Client: The target is the DNA-binding transcriptional activator BglJ.

Target sequence: MENRIAKGNVALIEKCVMSSIGMKSLFDAFPDCQYKLHIFPTQSAFQKAMLSTPFSVVIFSLSAMREDRRMGLAYLAELAVNFPRVRRLVIADDDAEARLIDSLSPSPLDGVLSKASSLAQFAGKALFIIEQ

Starting nanobody, numbered sequentially: QVQLQESGGGLVQAGGSLRLSCAVSGSSISDMIMGWYRQAPGKQREFVASITTNGSTDYRDSVKGRFTISRDNAKNTVYLQMNSLKPEDTAVYYCNALKASETGEKPFTSYWGQGTQVTVSS

The two are predicted to dock like this:
């Protein structure tokens, strides 16, 4: 078996249309990418998809987390309990915000990414976190 | 309301086979992720296998190729076929169901069976 189901799916929870288009464009720029991006504008859509699609990574935009009162640290901890093999990441709007979130201890997150990073830095950090 | 009842455990010699069943009542499994976990004495509960609503499966590395999870939505039952059993497979096996939560603070609701003992003798 050369193909494993989980290695191909990444969920992004992002409400902002422009950020969603930008992220999709970044994924499309990597022709060798082994991961398929799925974008969900709501927590409800994401939760429904989790029941059928085996995700290896779930990425929450910080802005989506701020707007949905249920998507806090407790929610992320519940995901860790129920889907311990799925990596949980947050995308912050800039490097300073990303460093602040990354400094939390203890953390329910496997990593923090920044929209301000270069394409190469973003992809490199994301792949490093996913592959651990 | 939702209840999970495991069966099919027992004592078996190394190299043998067992088939575990988990019958679910109180709700349809068609919208649930079904799974099997196990716990040996003095150890933490560990993942064994899972199957999504559309039939995608995942396995702990140590059981891959020996164990097969399957679901029968018409009978509201999930199975674990265990072949080439080893003494290290000895544990209580628990059925697990995971359903999306529509209300409350939790994103998912988890249901557990009471477990069935599997003992593999050398």

Consultant: All structures and binding effects here are predicted by a model, and none is an experimental measurement.

Client: What happens with N54Y, L98Y and S101H together in the nanobody?

Consultant: Predicted affinity falls sharply. Originally, N54 in CDR2 hydrogen-bonds to the backbone of target S52, while in CDR3, L98 rests on target N82 and F83, and S101 grazes target Q47. The variant has no reliable pose, so its contacts cannot say which change is responsible. The starting design remains the running best.

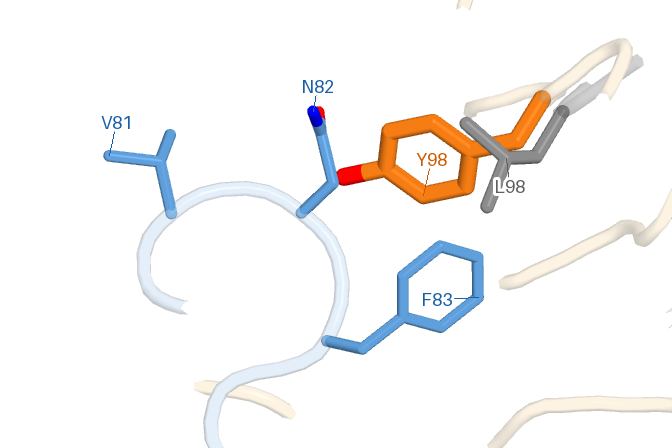
L98Y near target V81, N82 and F83, with the old side chain gray, the new one orange and the target's residues blue. Dashes in these pictures mark polar contacts in a single prediction; the text goes by what most predictions agree on, which may be fewer bonds.

Client: And L98Y alone?

Consultant: Again predicted affinity falls steeply, with no dependable pose, so this change is damaging by itself. Perhaps tyrosine's rigid ring and polar tip do not fit where leucine meets target N82 and F83.

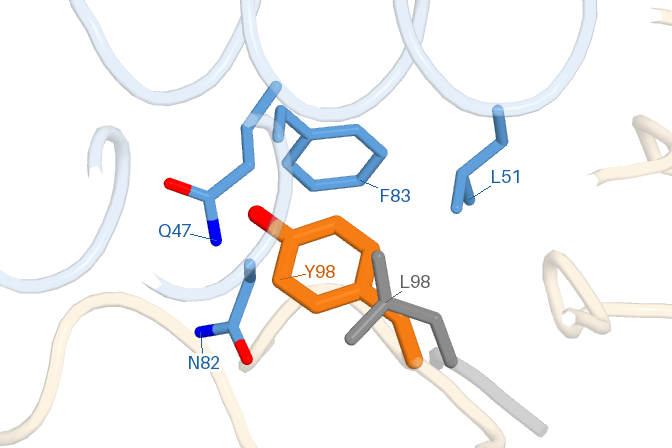
L98Y with target Q47, L51, N82 and F83.

Client: How does T52S in CDR2 fare?

Consultant: It makes predicted affinity fall. Like threonine, the binder's serine sits against target S52 and hydrogen-bonds to its backbone, so the contacts do not explain the loss. Threonine's extra methyl may help hold the loop in shape.

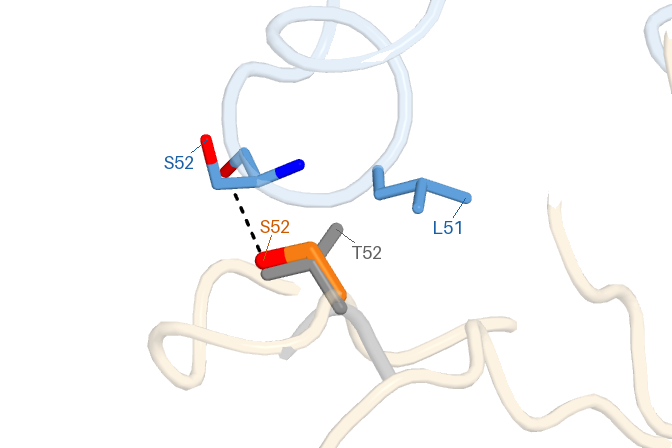
T52S beside target L51 and S52.

Client: What about N54T in the same loop?

Consultant: Predicted affinity holds about level. Threonine keeps the hydrogen bond to the backbone of target S52 but no longer packs against that residue, which suggests the packing matters little. The change is not kept.

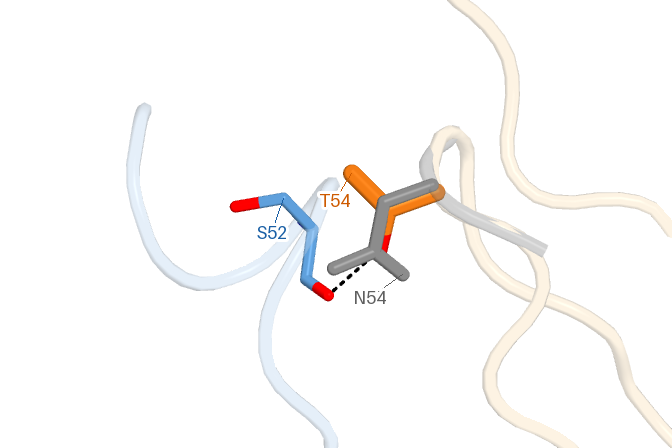
N54T beside target S52.

Client: What does K106N do in CDR3?

Consultant: Predicted affinity falls. Lysine lies against target E78, whereas the shorter asparagine hardly reaches it, and binder F108 also loses contact with target M50. A long, positive side chain plausibly suits this acidic neighbor, although no salt bridge is modelled.

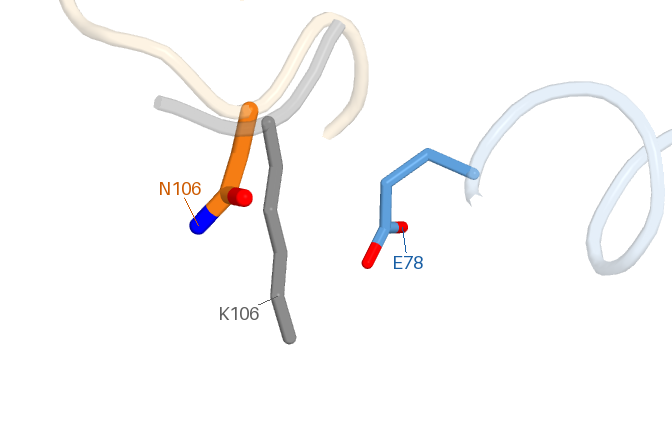
K106N near target E78.

Client: Suppose N54D, Y59H and F108L come together?

Consultant: With that combination, predicted affinity falls. Beforehand, N54 bonds to the backbone of target S52, Y59 in CDR2 brushes target R85, and F108 in CDR3 nestles among target Q47, M50, L51, L79 and F83. The new pose is too uncertain to read, and no single change can be blamed.

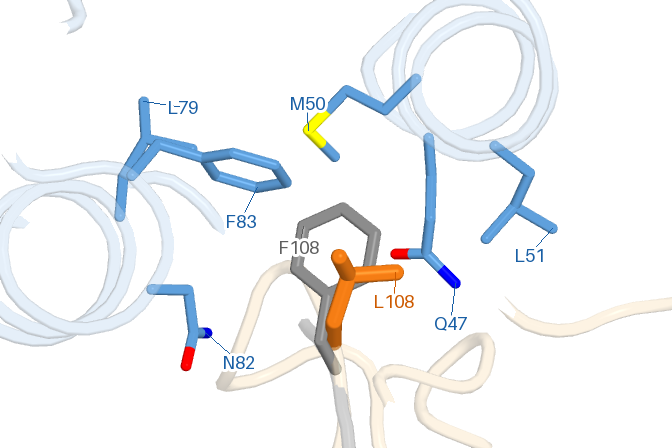
F108L with target Q47, M50, L51, L79, N82 and F83.

Client: What comes of S56A in CDR2?

Consultant: Predicted affinity rises, and this variant becomes the running best. Both serine and alanine rest on target P54, and a plain methyl may suit proline's nonpolar ring better than a hydroxyl does. That is only an inference, since no contact is gained and binder P107 actually stops packing against target Q47.

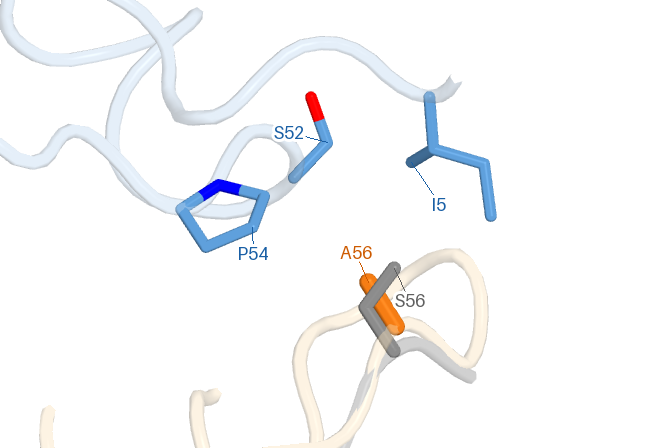
S56A with target I5, S52 and P54.

Client: With A56 in place, what does G104N do?

Consultant: There is no real shift in predicted affinity. Neither glycine nor asparagine at this CDR3 position makes lasting contact with the target, so the added amide appears to have no partner. Glycine stays.

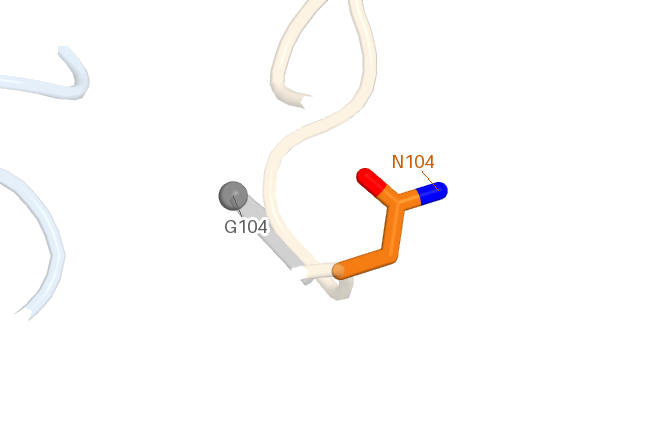
G104N, with the old binder laid onto the new pose and no target residue close enough to draw.

Client: And F108L by itself?

Consultant: Predicted affinity falls. In the running best, phenylalanine touches target Q47, M50, Y75, L79, N82 and F83, but leucine retains only F83. Being hydrophobic is apparently not enough here, as this largely nonpolar patch seems to need a broad ring to span it.

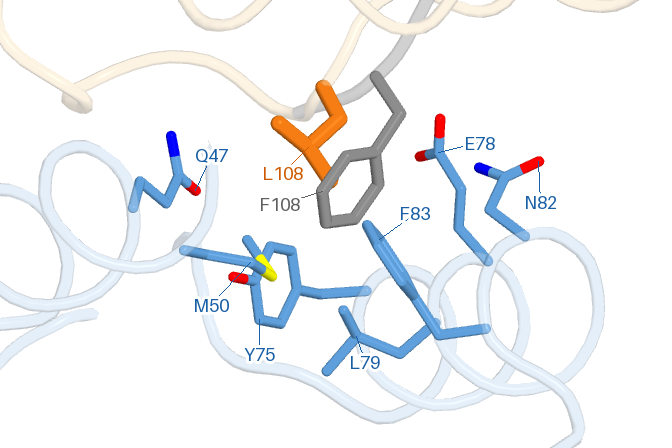
F108L among target Q47, M50, Y75, E78, L79, N82 and F83.

Client: How about I33Y in CDR1?

Consultant: This time predicted affinity rises, making a new running best with Y33 and A56. Tyrosine lies on target L51 and F83 just as isoleucine does, probably covering that hydrophobic pair more fully. Elsewhere, binder Y59 gains a backbone hydrogen bond to target R85, and binder P107 settles against target Q47 and L79, while binder N54 stops packing on target S52. Some of the benefit may therefore come from a small resettling of the whole interface.

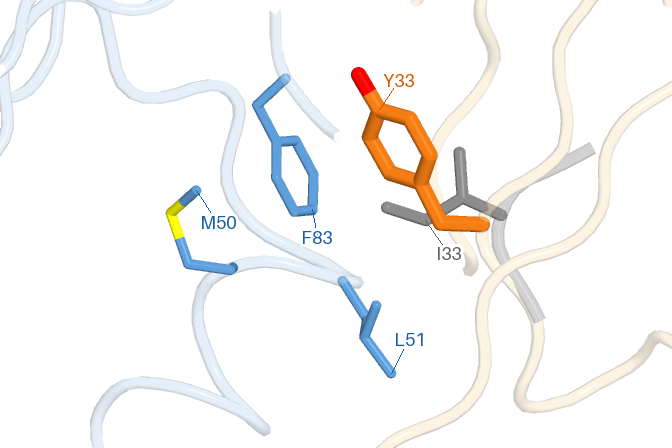
I33Y with target M50, L51 and F83.

Client: What is the result of combining Y33K, T52V and F108W?

Consultant: Predicted affinity is roughly unchanged, so the running best stands. Lysine still contacts target L51 and F83, presumably through its hydrocarbon stem. Valine gives up threonine's hydrogen bond to target S52 but packs against both L51 and S52. Tryptophan keeps phenylalanine's partners, adds target F46 and Y75, and hydrogen-bonds to the backbone of target Q47. Gains and losses may cancel, but the variant cannot separate them.

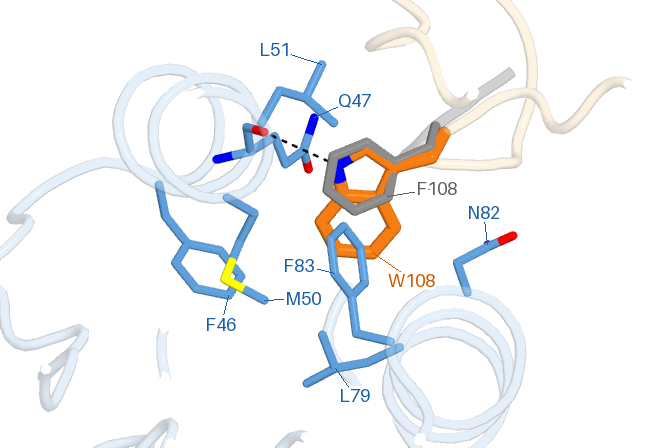
F108W among target F46, Q47, M50, L51, L79, N82 and F83.

Client: Does G104A make a difference?

Consultant: Predicted affinity stays much the same. Alanine rests against target R70, which glycine only skims, while binder P107 loses touch with target L79. The methyl seems tolerated without adding much, and the change is set aside.

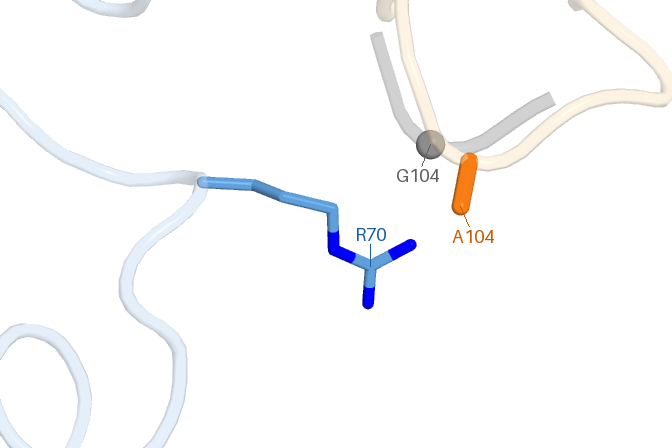
G104A near target R70.

Client: What follows from F108Q?

Consultant: A large fall in predicted affinity. Glutamine touches target Q47 and bonds to its backbone, but abandons M50, L51, L79 and F83. Binder Y59 and P107 also lose their backbone hydrogen bonds to the target, although framework Y37 gains one to target N82. New polar bonds evidently cannot replace a ring's hydrophobic packing.

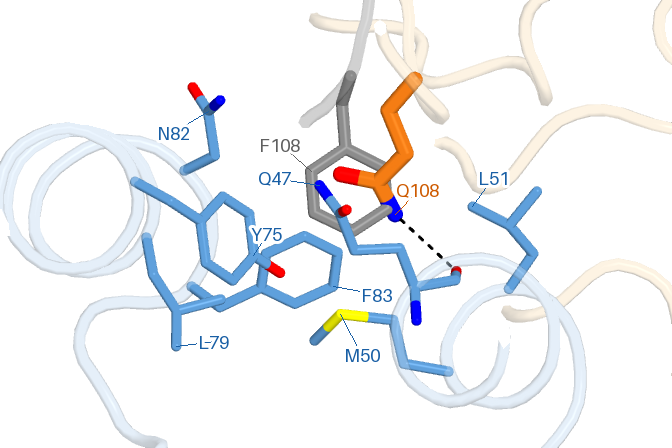
F108Q with target Q47, M50, L51, Y75, L79, N82 and F83.

Client: And Y33E?

Consultant: Predicted affinity falls here. Where tyrosine sits firmly on target L51 and F83, glutamate only grazes them and M50, and binder P107 slips off target L79. A carboxylate is probably a poor match for this greasy surface, and it has less hydrocarbon behind its charge than lysine does.

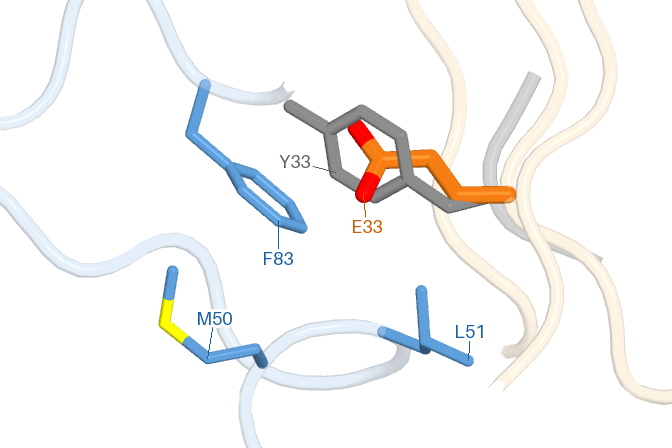
Y33E near target M50, L51 and F83.

Client: What does A100S in CDR3 bring?

Consultant: It leaves predicted affinity about where it was. Alanine lightly touches target L51, whereas serine hydrogen-bonds to target Q47. Meanwhile binder P107 loses target L79 and binder F108 loses target M50, which may offset the new bond. Alanine stays.

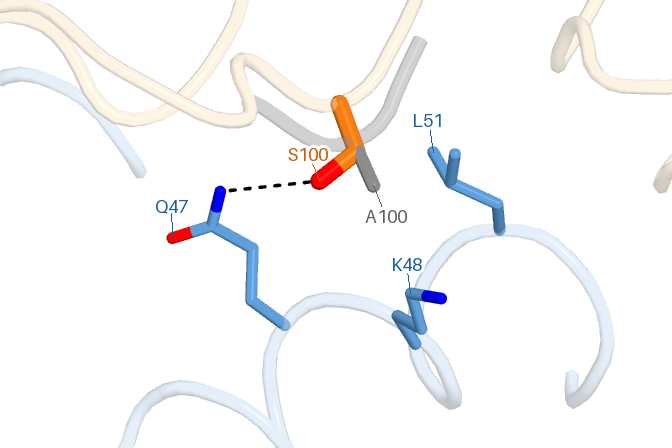
A100S with target Q47, K48 and L51.

Client: How does Y33V compare with the running best?

Consultant: Its predicted affinity falls. Valine keeps target L51 but no longer reaches F83. Binder N54 packs against target S52 again, but the contacts from binder P107 and F108 to target L79 and M50 disappear. Position 33 seems to need length as well as nonpolar surface.

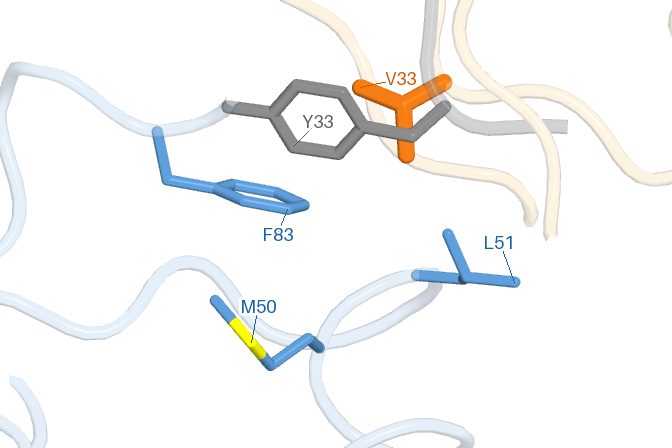
Y33V near target M50, L51 and F83.

Client: What about L98I, G104A and F108W together?

Consultant: Predicted affinity rises, and all three changes enter the running best. Isoleucine keeps target N82 and F83 and adds L51. Alanine meets target Q43, R70 and Y75, where glycine merely brushes R70. Tryptophan gives up target L51 but adds F46, Y75 and E78, along with a hydrogen bond to the Q47 backbone.

The rest of CDR3 adjusts too. Binder E105 forms a salt bridge with target R70, A100 packs against target L51, and T103 gains a backbone hydrogen bond to target Q47 as P107 loses its own. G104A alone is neutral and the other two changes never appear singly, so the credit belongs to the set.

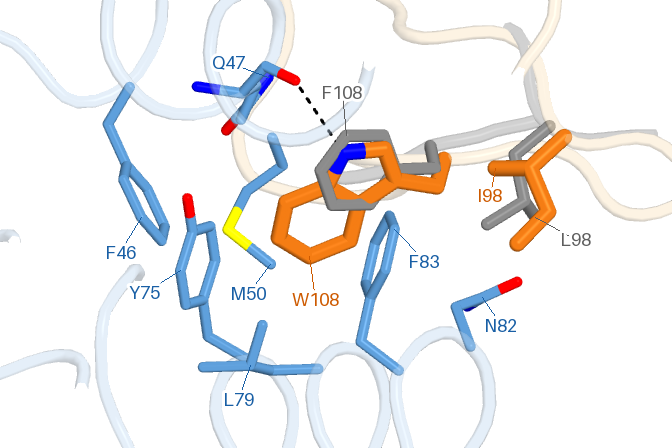
F108W and L98I with target F46, Q47, M50, Y75, L79, N82 and F83.

Client: And N54R, A56S and A100S on top of that?

Consultant: Predicted affinity barely moves, and none of them is kept. Arginine leans on target S52, which asparagine now only just touches. Serine at 56 stays on target P54, and serine at 100 adds target Q47 to its L51 contact, while binder A104 loses target Q43. Undoing the earlier S56A gain might be balanced by the other changes, but that is uncertain.

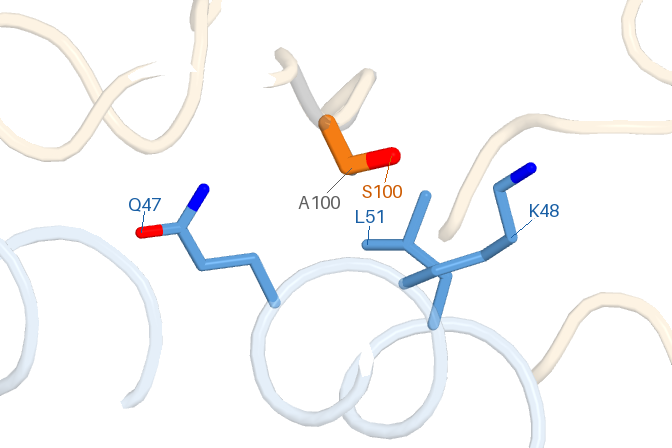
A100S beside target Q47, K48 and L51.

Client: Which design is best overall?

Consultant: The one carrying I33Y, S56A, L98I, G104A and F108W. Its predicted affinity is far above that of the starting design, and its interface is modelled with confidence.

Final sequence: QVQLQESGGGLVQAGGSLRLSCAVSGSSISDMYMGWYRQAPGKQREFVASITTNGATDYRDSVKGRFTISRDNAKNTVYLQMNSLKPEDTAVYYCNAIKASETAEKPWTSYWGQGTQVTVSS

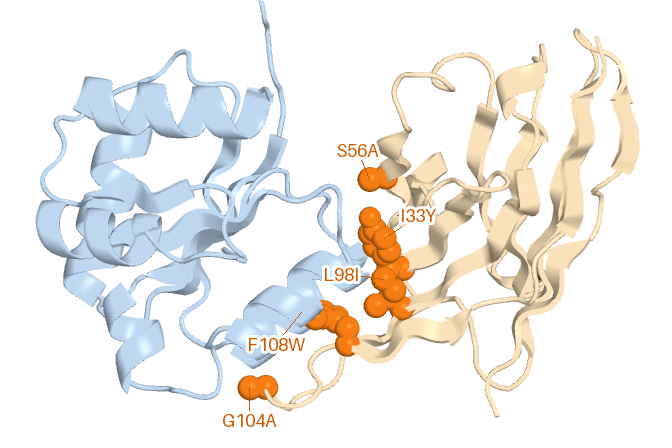
The whole final complex, with the target pale blue, the binder pale orange and the side chains that differ from the start as orange spheres.

Client: So what does this target want from a binder?

Consultant: The predictions favor broad hydrophobic coverage of the helical surface around target M50, L51, Y75, L79 and F83. Binder position 108 does best with a large aromatic, either phenylalanine or, in the best combination, tryptophan. Position 33 favors tyrosine across target L51 and F83, and position 98 suits a branched aliphatic residue such as leucine or isoleucine.

Around that core, they favor threonine at binder 52 against target S52, alanine at 56 against target P54, and lysine over asparagine at 106. The best design also has salt bridges from binder D58 to target R85 and from binder E105 to target R70, though no variant tests them. Binder positions 54, 100 and 104 tolerate modest substitutions.

The changes to avoid are leucine and especially glutamine at 108, tyrosine at 98, valine or glutamate at 33, and serine at 52. Above all, the predictions argue against trading the core's hydrophobic packing for an extra hydrogen bond.